# Exploring an antibody interface with an NTF2 family protein

The target is a nuclear transport factor 2 (NTF2) family protein from Methanocorpusculaceae: MMKPPVQSEEEISKTLLSLLDAYETADIVGIQRYMSRDVDIHVHELNLRGCAAFFKIYHPEKITLSDFSVKTLGDVGWGYGTITRKNSVMHFSTVFKKKRNHEWKMVHLHLSDACL

The starting binder is an antibody Fv: VH: EVQLQESGPSLVKPSQTLSLTCSVTGDSVDTRRSSWIRKFPGNKLEYMGYINPAGITYYHPSLKSRISITRDTSKNQYYLQLNSVTTEDTATYYCARGHLDYWGQGTSVTVSS VL: DIVLTQSPATLSVTPGDSVSLSCRASQSIYDFVHWYQQKSHESPRLLIKYASELESGIPSRFSGSGSGTDFTLSINSVETEDFGMYFCQQTLQLPYTFGGGTKLEIK

Here is the predicted structure of the unmutated complex.
Amino acid sequence: MMKPPVQSEEEISKTLLSLLDAYETADIVGIQRYMSRDVDIHVHELNLRGCAAFFKIYHPEKITLSDFSVKTLGDVGWGYGTITRKNSVMHFSTVFKKKRNHEWKMVHLHLSDACL
Amino acid sequence: EVQLQESGPSLVKPSQTLSLTCSVTGDSVDTRRSSWIRKFPGNKLEYMGYINPAGITYYHPSLKSRISITRDTSKNQYYLQLNSVTTEDTATYYCARGHLDYWGQGTSVTVSS
Amino acid sequence: DIVLTQSPATLSVTPGDSVSLSCRASQSIYDFVHWYQQKSHESPRLLIKYASELESGIPSRFSGSGSGTDFTLSINSVETEDFGMYFCQQTLQLPYTFGGGTKLEIK
Repeated sequence: MMKPPVQSEEEISKTLLSLLDAYETADIVGIQRYMSRDVDIHVHELNLRGCAAFFKIYHPEKITLSDFSVKTLGDVGWGYGTITRKNSVMHFSTVFKKKRNHEWKMVHLHLSDACL
Repeated sequence: EVQLQESGPSLVKPSQTLSLTCSVTGDSVDTRRSSWIRKFPGNKLEYMGYINPAGITYYHPSLKSRISITRDTSKNQYYLQLNSVTTEDTATYYCARGHLDYWGQGTSVTVSS
Repeated sequence: DIVLTQSPATLSVTPGDSVSLSCRASQSIYDFVHWYQQKSHESPRLLIKYASELESGIPSRFSGSGSGTDFTLSINSVETEDFGMYFCQQTLQLPYTFGGGTKLEIK
């Protein structure tokens, strides 16, 4: 028996896919729609606090989502998965928060290299 | 290699619905943003809208009341539907993908009595 | 909407000439401008992305420059295959908009 997806989990998955699409296509308004102004992003030694800091180093590229598992509790969703970019495989964990307008936004992202 | 091909009628009467198909080969239709662009007589280009990998759509505000972009992953196609056309919708219609790095050949559509 | 104004509308040159095409934006678009070539009866072809990045497979005689509101596409030593229309496009905000184009034609 397969468990049907929870609506909030499906909404977050669509939000992530839309954010990755906006990222690839340089859709700045789209990125701002799916990413919190106050987002925290951590990649190796780099710590980016806020969307403004992210846009200072932003360069569009295709990011392919390999998997994504997410759970929700109230207005918070957390999950993990795997992405591929320029032949590099990275693991990620992420937190989304549902805002007052009932849209989800990414508030936290951690990226690390996949093991050899 | 990724290829896009537009198909549909070349002549549509005013007030009718224009329906176009973009057939995609070499990639799955739902892996990248799928866009429609048109070029009017006089070489003016207009970005009409898109459907993204999640199935979320964007439409140009001037077209929002009469445009629909959809897809069928089993046929690997995406579609443009433009309702209530007028002669001002006469244009060459292009499908394009991603950051507009792939374009179809274009299909000429005339709206005329 | 962000308006892009291209000049000149037509540029008549002899193969071997070097040319510059202008695109001006109604507001700052930073470097979110892209250049396309369209020959007769063909679809647009991406040449330059983000003001100055040459697209893979595009000859190095094409280059782009500028930031903010003023952008330039340069063709060093025009070849016969380069004649056609050239468009700039902005992607800072939706709706994406295109310039009116510059026609590059043989003198």

H: and L: mark the binder's heavy and light chains, target residues have no prefix, and numbering is sequential along each chain. The site comprises helical residues K14, L17, S18, D21, A22, E24, T25, R33 and Y34, with loop residues A26, D27, H59, P60 and K62.

All structures are predicted, and every effect reflects a computed interface score rather than a measurement. Each step modifies the parent, the best design so far.

## Step 1: H:R33G + L:L94K

Problem: H:R33 forms salt bridges with D21 and D27 and hydrogen-bonds to T25, while L:L94 grazes D27. What do glycine and lysine do here?

Solution: Computed binding goes down sharply, and the parent stays. The variant cannot be placed reliably. Losing arginine's polar network is the likely cause, though two residues change.

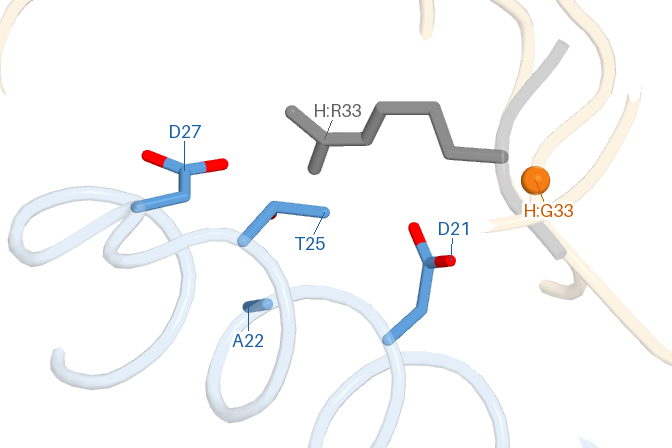
H:R33G near D21, T25 and D27, with the old side chain gray, the new one orange and target residues blue. These views use one predicted model apiece and draw its polar contacts as dashes; the description keeps to bonds found in a majority of the models.

## Step 2: H:H99P

Problem: H:H99, in CDR-H3, only brushes E24 and T25. How does proline compare?

Solution: The variant is predicted to bind more tightly and becomes the parent. Proline rests against E24, and its ring may hold the loop in a suitable shape.

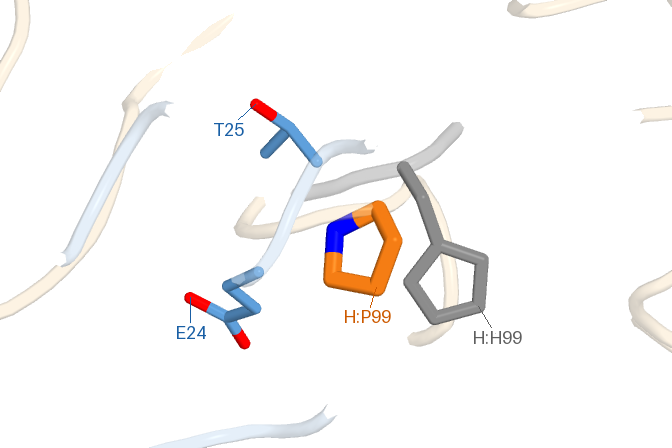
H:H99P beside E24 and T25.

## Step 3: H:G98L + L:L92V

Problem: H:G98 lightly contacts E24 and T25, as L:L92 does A26 and I28. What if the first grows and the second shrinks?

Solution: The pair is inferior by the score and is dropped. H:L98 presses against T25, while L:V92 keeps the same faint contacts. Added contact need not help: leucine may crowd the loop.

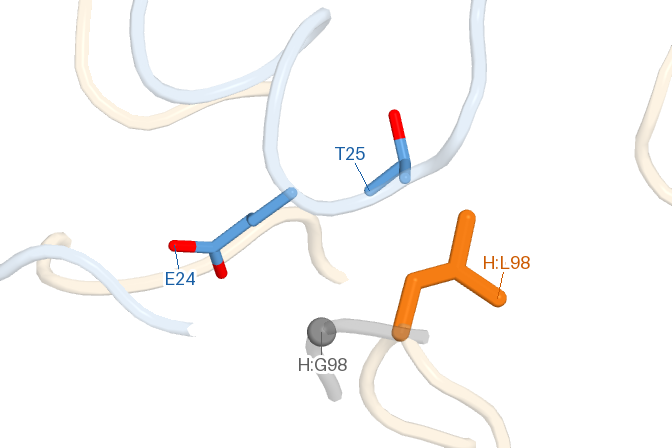
H:G98L beside E24 and T25.

## Step 4: H:R33K

Problem: H:R33 links D21, T25 and D27. Can lysine, also positive, do the same job?

Solution: The modelled interface deteriorates greatly, so arginine stays. No dependable arrangement emerges, but lysine's single amine probably cannot replace the branched guanidinium group.

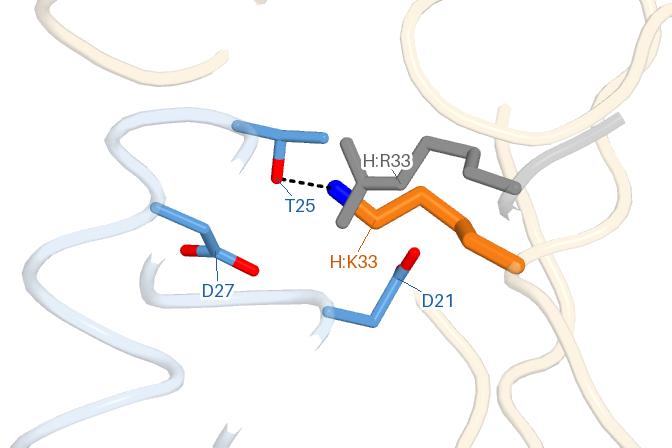
H:R33K among D21, T25 and D27.

## Step 5: H:R32W + H:A54G + L:D31E + L:E53G

Problem: H:R32 forms a salt bridge with E24 close to positive K62, H:A54 meets K14, and L:E53 hydrogen-bonds to H59. L:D31 has no consistent partner. What follows from replacing all four?

Solution: The set is predicted to impair binding severely and is discarded. Its placement is uncertain. Removing two polar interactions may contribute, but no single substitution can be blamed.

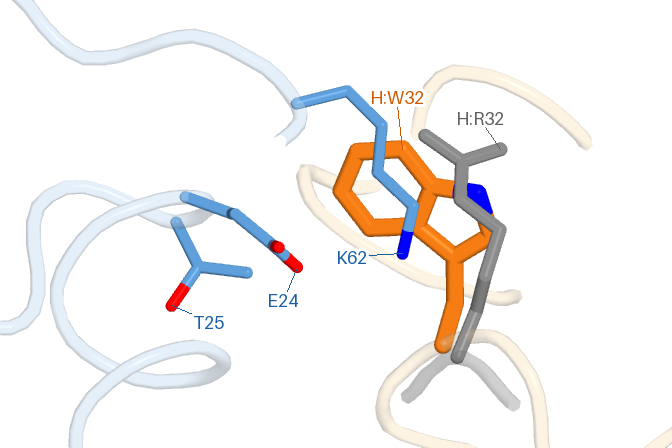
H:R32W near E24, T25 and K62.

## Step 6: H:G98L

Problem: H:G98 sits at the fringe of E24 and T25. What does leucine do alone?

Solution: The variant is predicted to bind far more weakly, and glycine remains. The model finds no trustworthy complex. Together with step 3, this suggests a need for glycine's small size or backbone freedom.

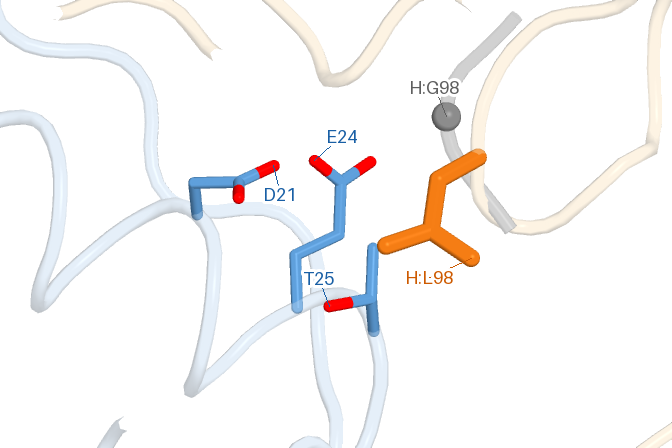
H:G98L overlaid on the parent's pose, near D21, E24 and T25.

## Step 7: H:G55E + L:L94K

Problem: H:G55 makes no regular target contact, and L:L94 skims D27. What happens when both become charged?

Solution: Computed binding goes up, and both carry forward. Neither gains contacts, but H:R33 adds a backbone hydrogen bond with D21, H:N52 hydrogen-bonds to Y34, and H:P53 meets S18. Lysine may suit acidic D27, or the binder may settle differently; the two effects are not separated.

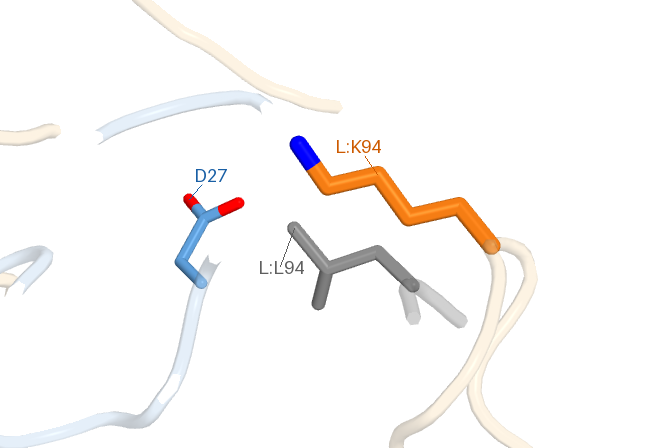
L:L94K near D27.

## Step 8: H:Y50E + H:P53I

Problem: H:Y50 grazes D27, and H:P53 nestles against L17, S18 and D21. How does CDR-H2 respond to glutamate and isoleucine?

Solution: The result is far inferior by the score, so the parent stands. With no reliable structure, the reasons are tentative: glutamate may repel D27, and isoleucine may spoil proline's fit.

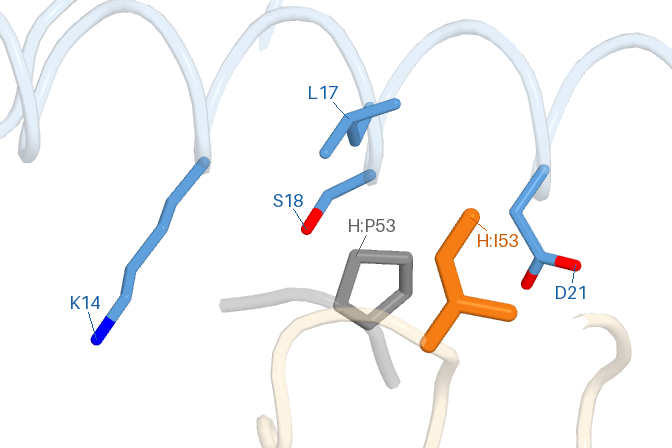
H:P53I near K14, L17, S18 and D21.

## Step 9: H:D30N + H:A54V

Problem: H:D30 forms a salt bridge with K14. H:A54 touches K14 and shares a backbone hydrogen bond with S18. What do asparagine and valine bring?

Solution: Computed binding goes down steeply, and neither is kept. The binding geometry is unresolved. Valine may be too bulky, and the lost charge could also matter.

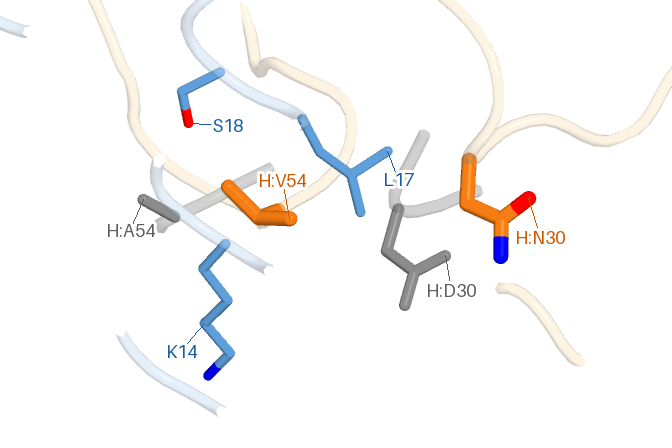
H:A54V and H:D30N near K14, L17 and S18.

## Step 10: H:R32I + H:R33I + H:P99N + L:Y96W

Problem: The two arginines pair with E24, D21 and D27, H:P99 lies against E24 and T25, and L:Y96 brushes D27. How does an uncharged set fare?

Solution: It is predicted to bind much more weakly and is set aside. No convincing complex appears, plausibly because isoleucines leave the acidic patch without charged partners.

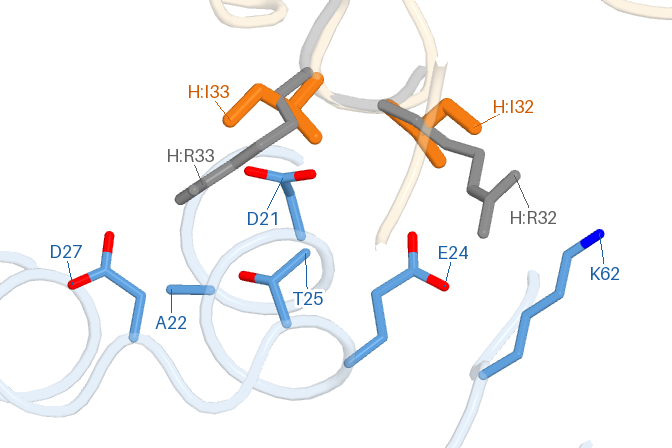
H:R33I and H:R32I overlaid on the parent's pose, near D21, E24, T25 and D27.

## Step 11: L:D31N

Problem: L:D31, in CDR-L1, has no lasting target contact. Does removing its charge matter?

Solution: The substitution is predicted to improve binding and joins the parent. Asparagine also lacks a steady partner, so contacts do not explain the gain. Reduced long-range repulsion from the acidic site is one possibility.

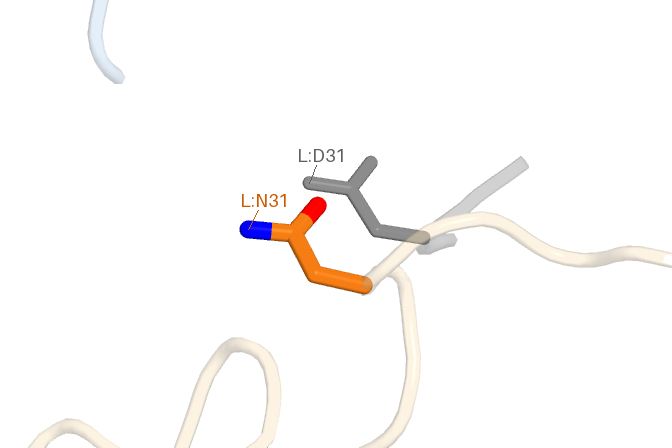
L:D31N, with no target residue close enough to be drawn.

## Step 12: H:P53D

Problem: H:P53 lies against L17, S18 and D21. What does aspartate do there?

Solution: The modelled interface deteriorates badly, and proline is retained. The binder's position becomes uncertain. Aspartate may repel D21, and step 8 is consistent with a need for proline's shape too.

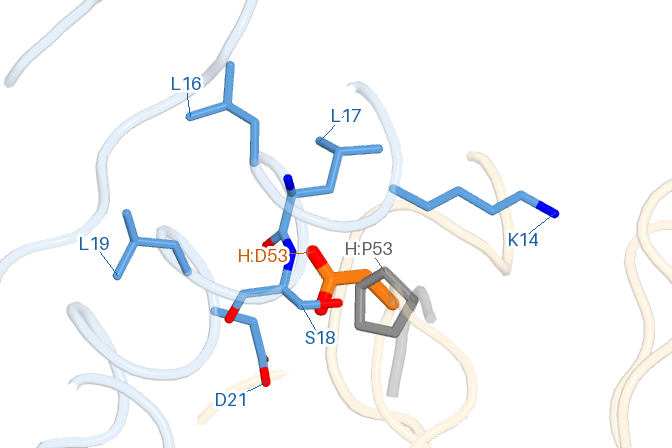
H:P53D overlaid on the parent's pose, near L17, S18 and D21.

## Step 13: H:R33K

Problem: H:R33 still engages D21, T25 and D27, but L:K94 now lies near D27 too. Does lysine fare differently in this parent?

Solution: Computed binding again goes down sharply, so arginine stays. H:K33 holds D21 and T25 but loses the D27 salt bridge, which L:K94 takes up. H:N52 switches from Y34 to S18, H:P53 leaves L17 and S18, and L:F32 gains I28. Spanning both aspartates with one side chain may be what aligns the neighbouring loop.

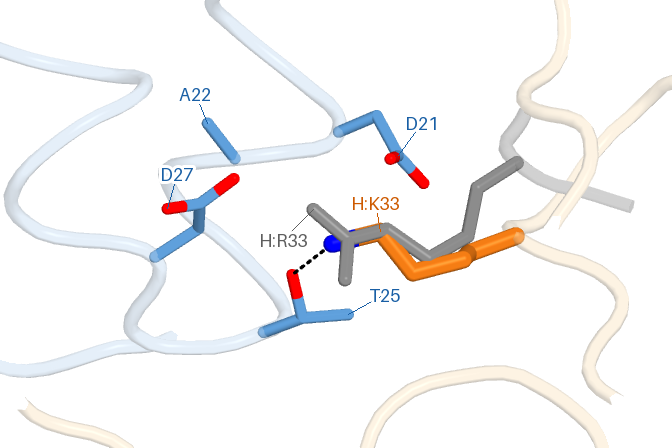
H:R33K near D21, A22, T25 and D27.

## Step 14: H:T31V + H:R33H

Problem: H:T31 skims L17, while H:R33 ties together D21, T25 and D27. What comes of valine and histidine?

Solution: The pair is predicted to impair binding greatly and is dropped. No clear binding mode emerges. Histidine, shorter and mostly neutral, is the likelier cause, although valine is untested alone.

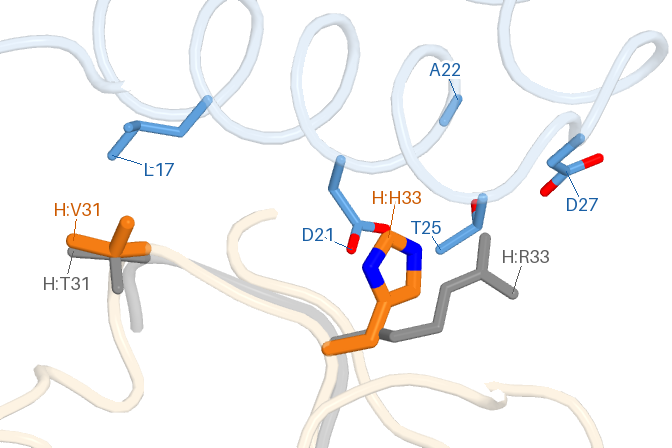
H:R33H and H:T31V overlaid on the parent's pose, near L17, D21, T25 and D27.

## Step 15: H:D30I + H:I56V + L:F32L + L:L92V

Problem: H:D30 now only grazes K14 and L17. H:I56 contacts the target's R33, L:F32 rests on A26, and L:L92 has no stable partner. How do these aliphatic replacements fare?

Solution: The set is superior by the score and becomes the parent. H:I30 settles against L17, H:V56 keeps its contact, L:L32 only brushes A26, and L:V92 remains unengaged. The hydrophobic contact with L17 is a plausible but unisolated cause.

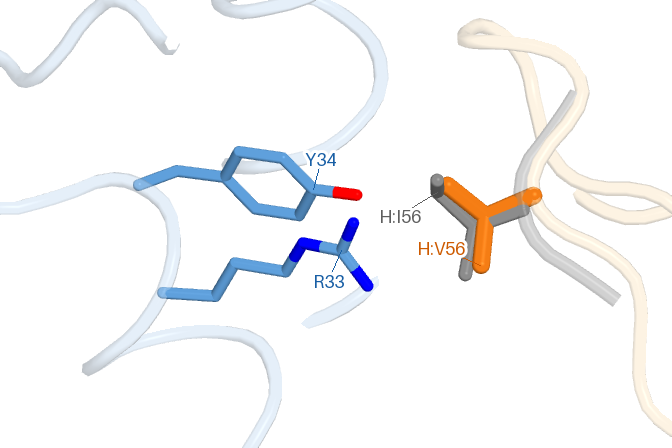
H:I56V beside the target's R33 and Y34.

## The resulting design and its lessons

The best design overall is: VH: EVQLQESGPSLVKPSQTLSLTCSVTGDSVITRRSSWIRKFPGNKLEYMGYINPAEVTYYHPSLKSRISITRDTSKNQYYLQLNSVTTEDTATYYCARGPLDYWGQGTSVTVSS VL: DIVLTQSPATLSVTPGDSVSLSCRASQSIYNLVHWYQQKSHESPRLLIKYASELESGIPSRFSGSGSGTDFTLSINSVETEDFGMYFCQQTVQKPYTFGGGTKLEIK

It carries H:D30I + H:G55E + H:I56V + H:H99P + L:D31N + L:F32L + L:L92V + L:L94K. Its interface is modelled with confidence, and it is predicted to bind far more tightly than the start.

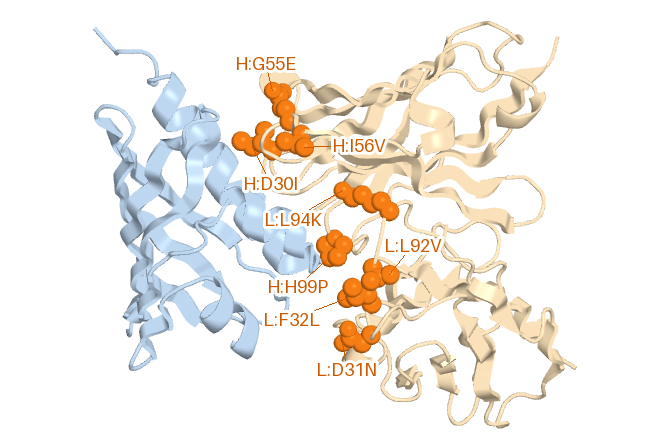
The final complex, with the target pale blue, the binder pale orange and side chains that differ from the start as orange spheres.

Above all, the predictions favor arginine at H:33, reaching D21, T25 and D27 at once. Around it they favor compact residues: proline at H:53 and H:99, and glycine at H:98. Away from direct contact, they prefer asparagine to aspartate at L:31.

Other contacts support the modelled interface without being tested singly. H:R32 pairs with E24, small H:A54 fits by K14 and S18, hydrophobic H:I30 meets L17, and aromatic L:Y50 covers A26 and P60. H:N52 and L:E53 hydrogen-bond to Y34 and H59, respectively.

The predictions argue against replacing H:R33, even with lysine, against bulk at H:98, and against an acidic side chain at H:53, facing D21.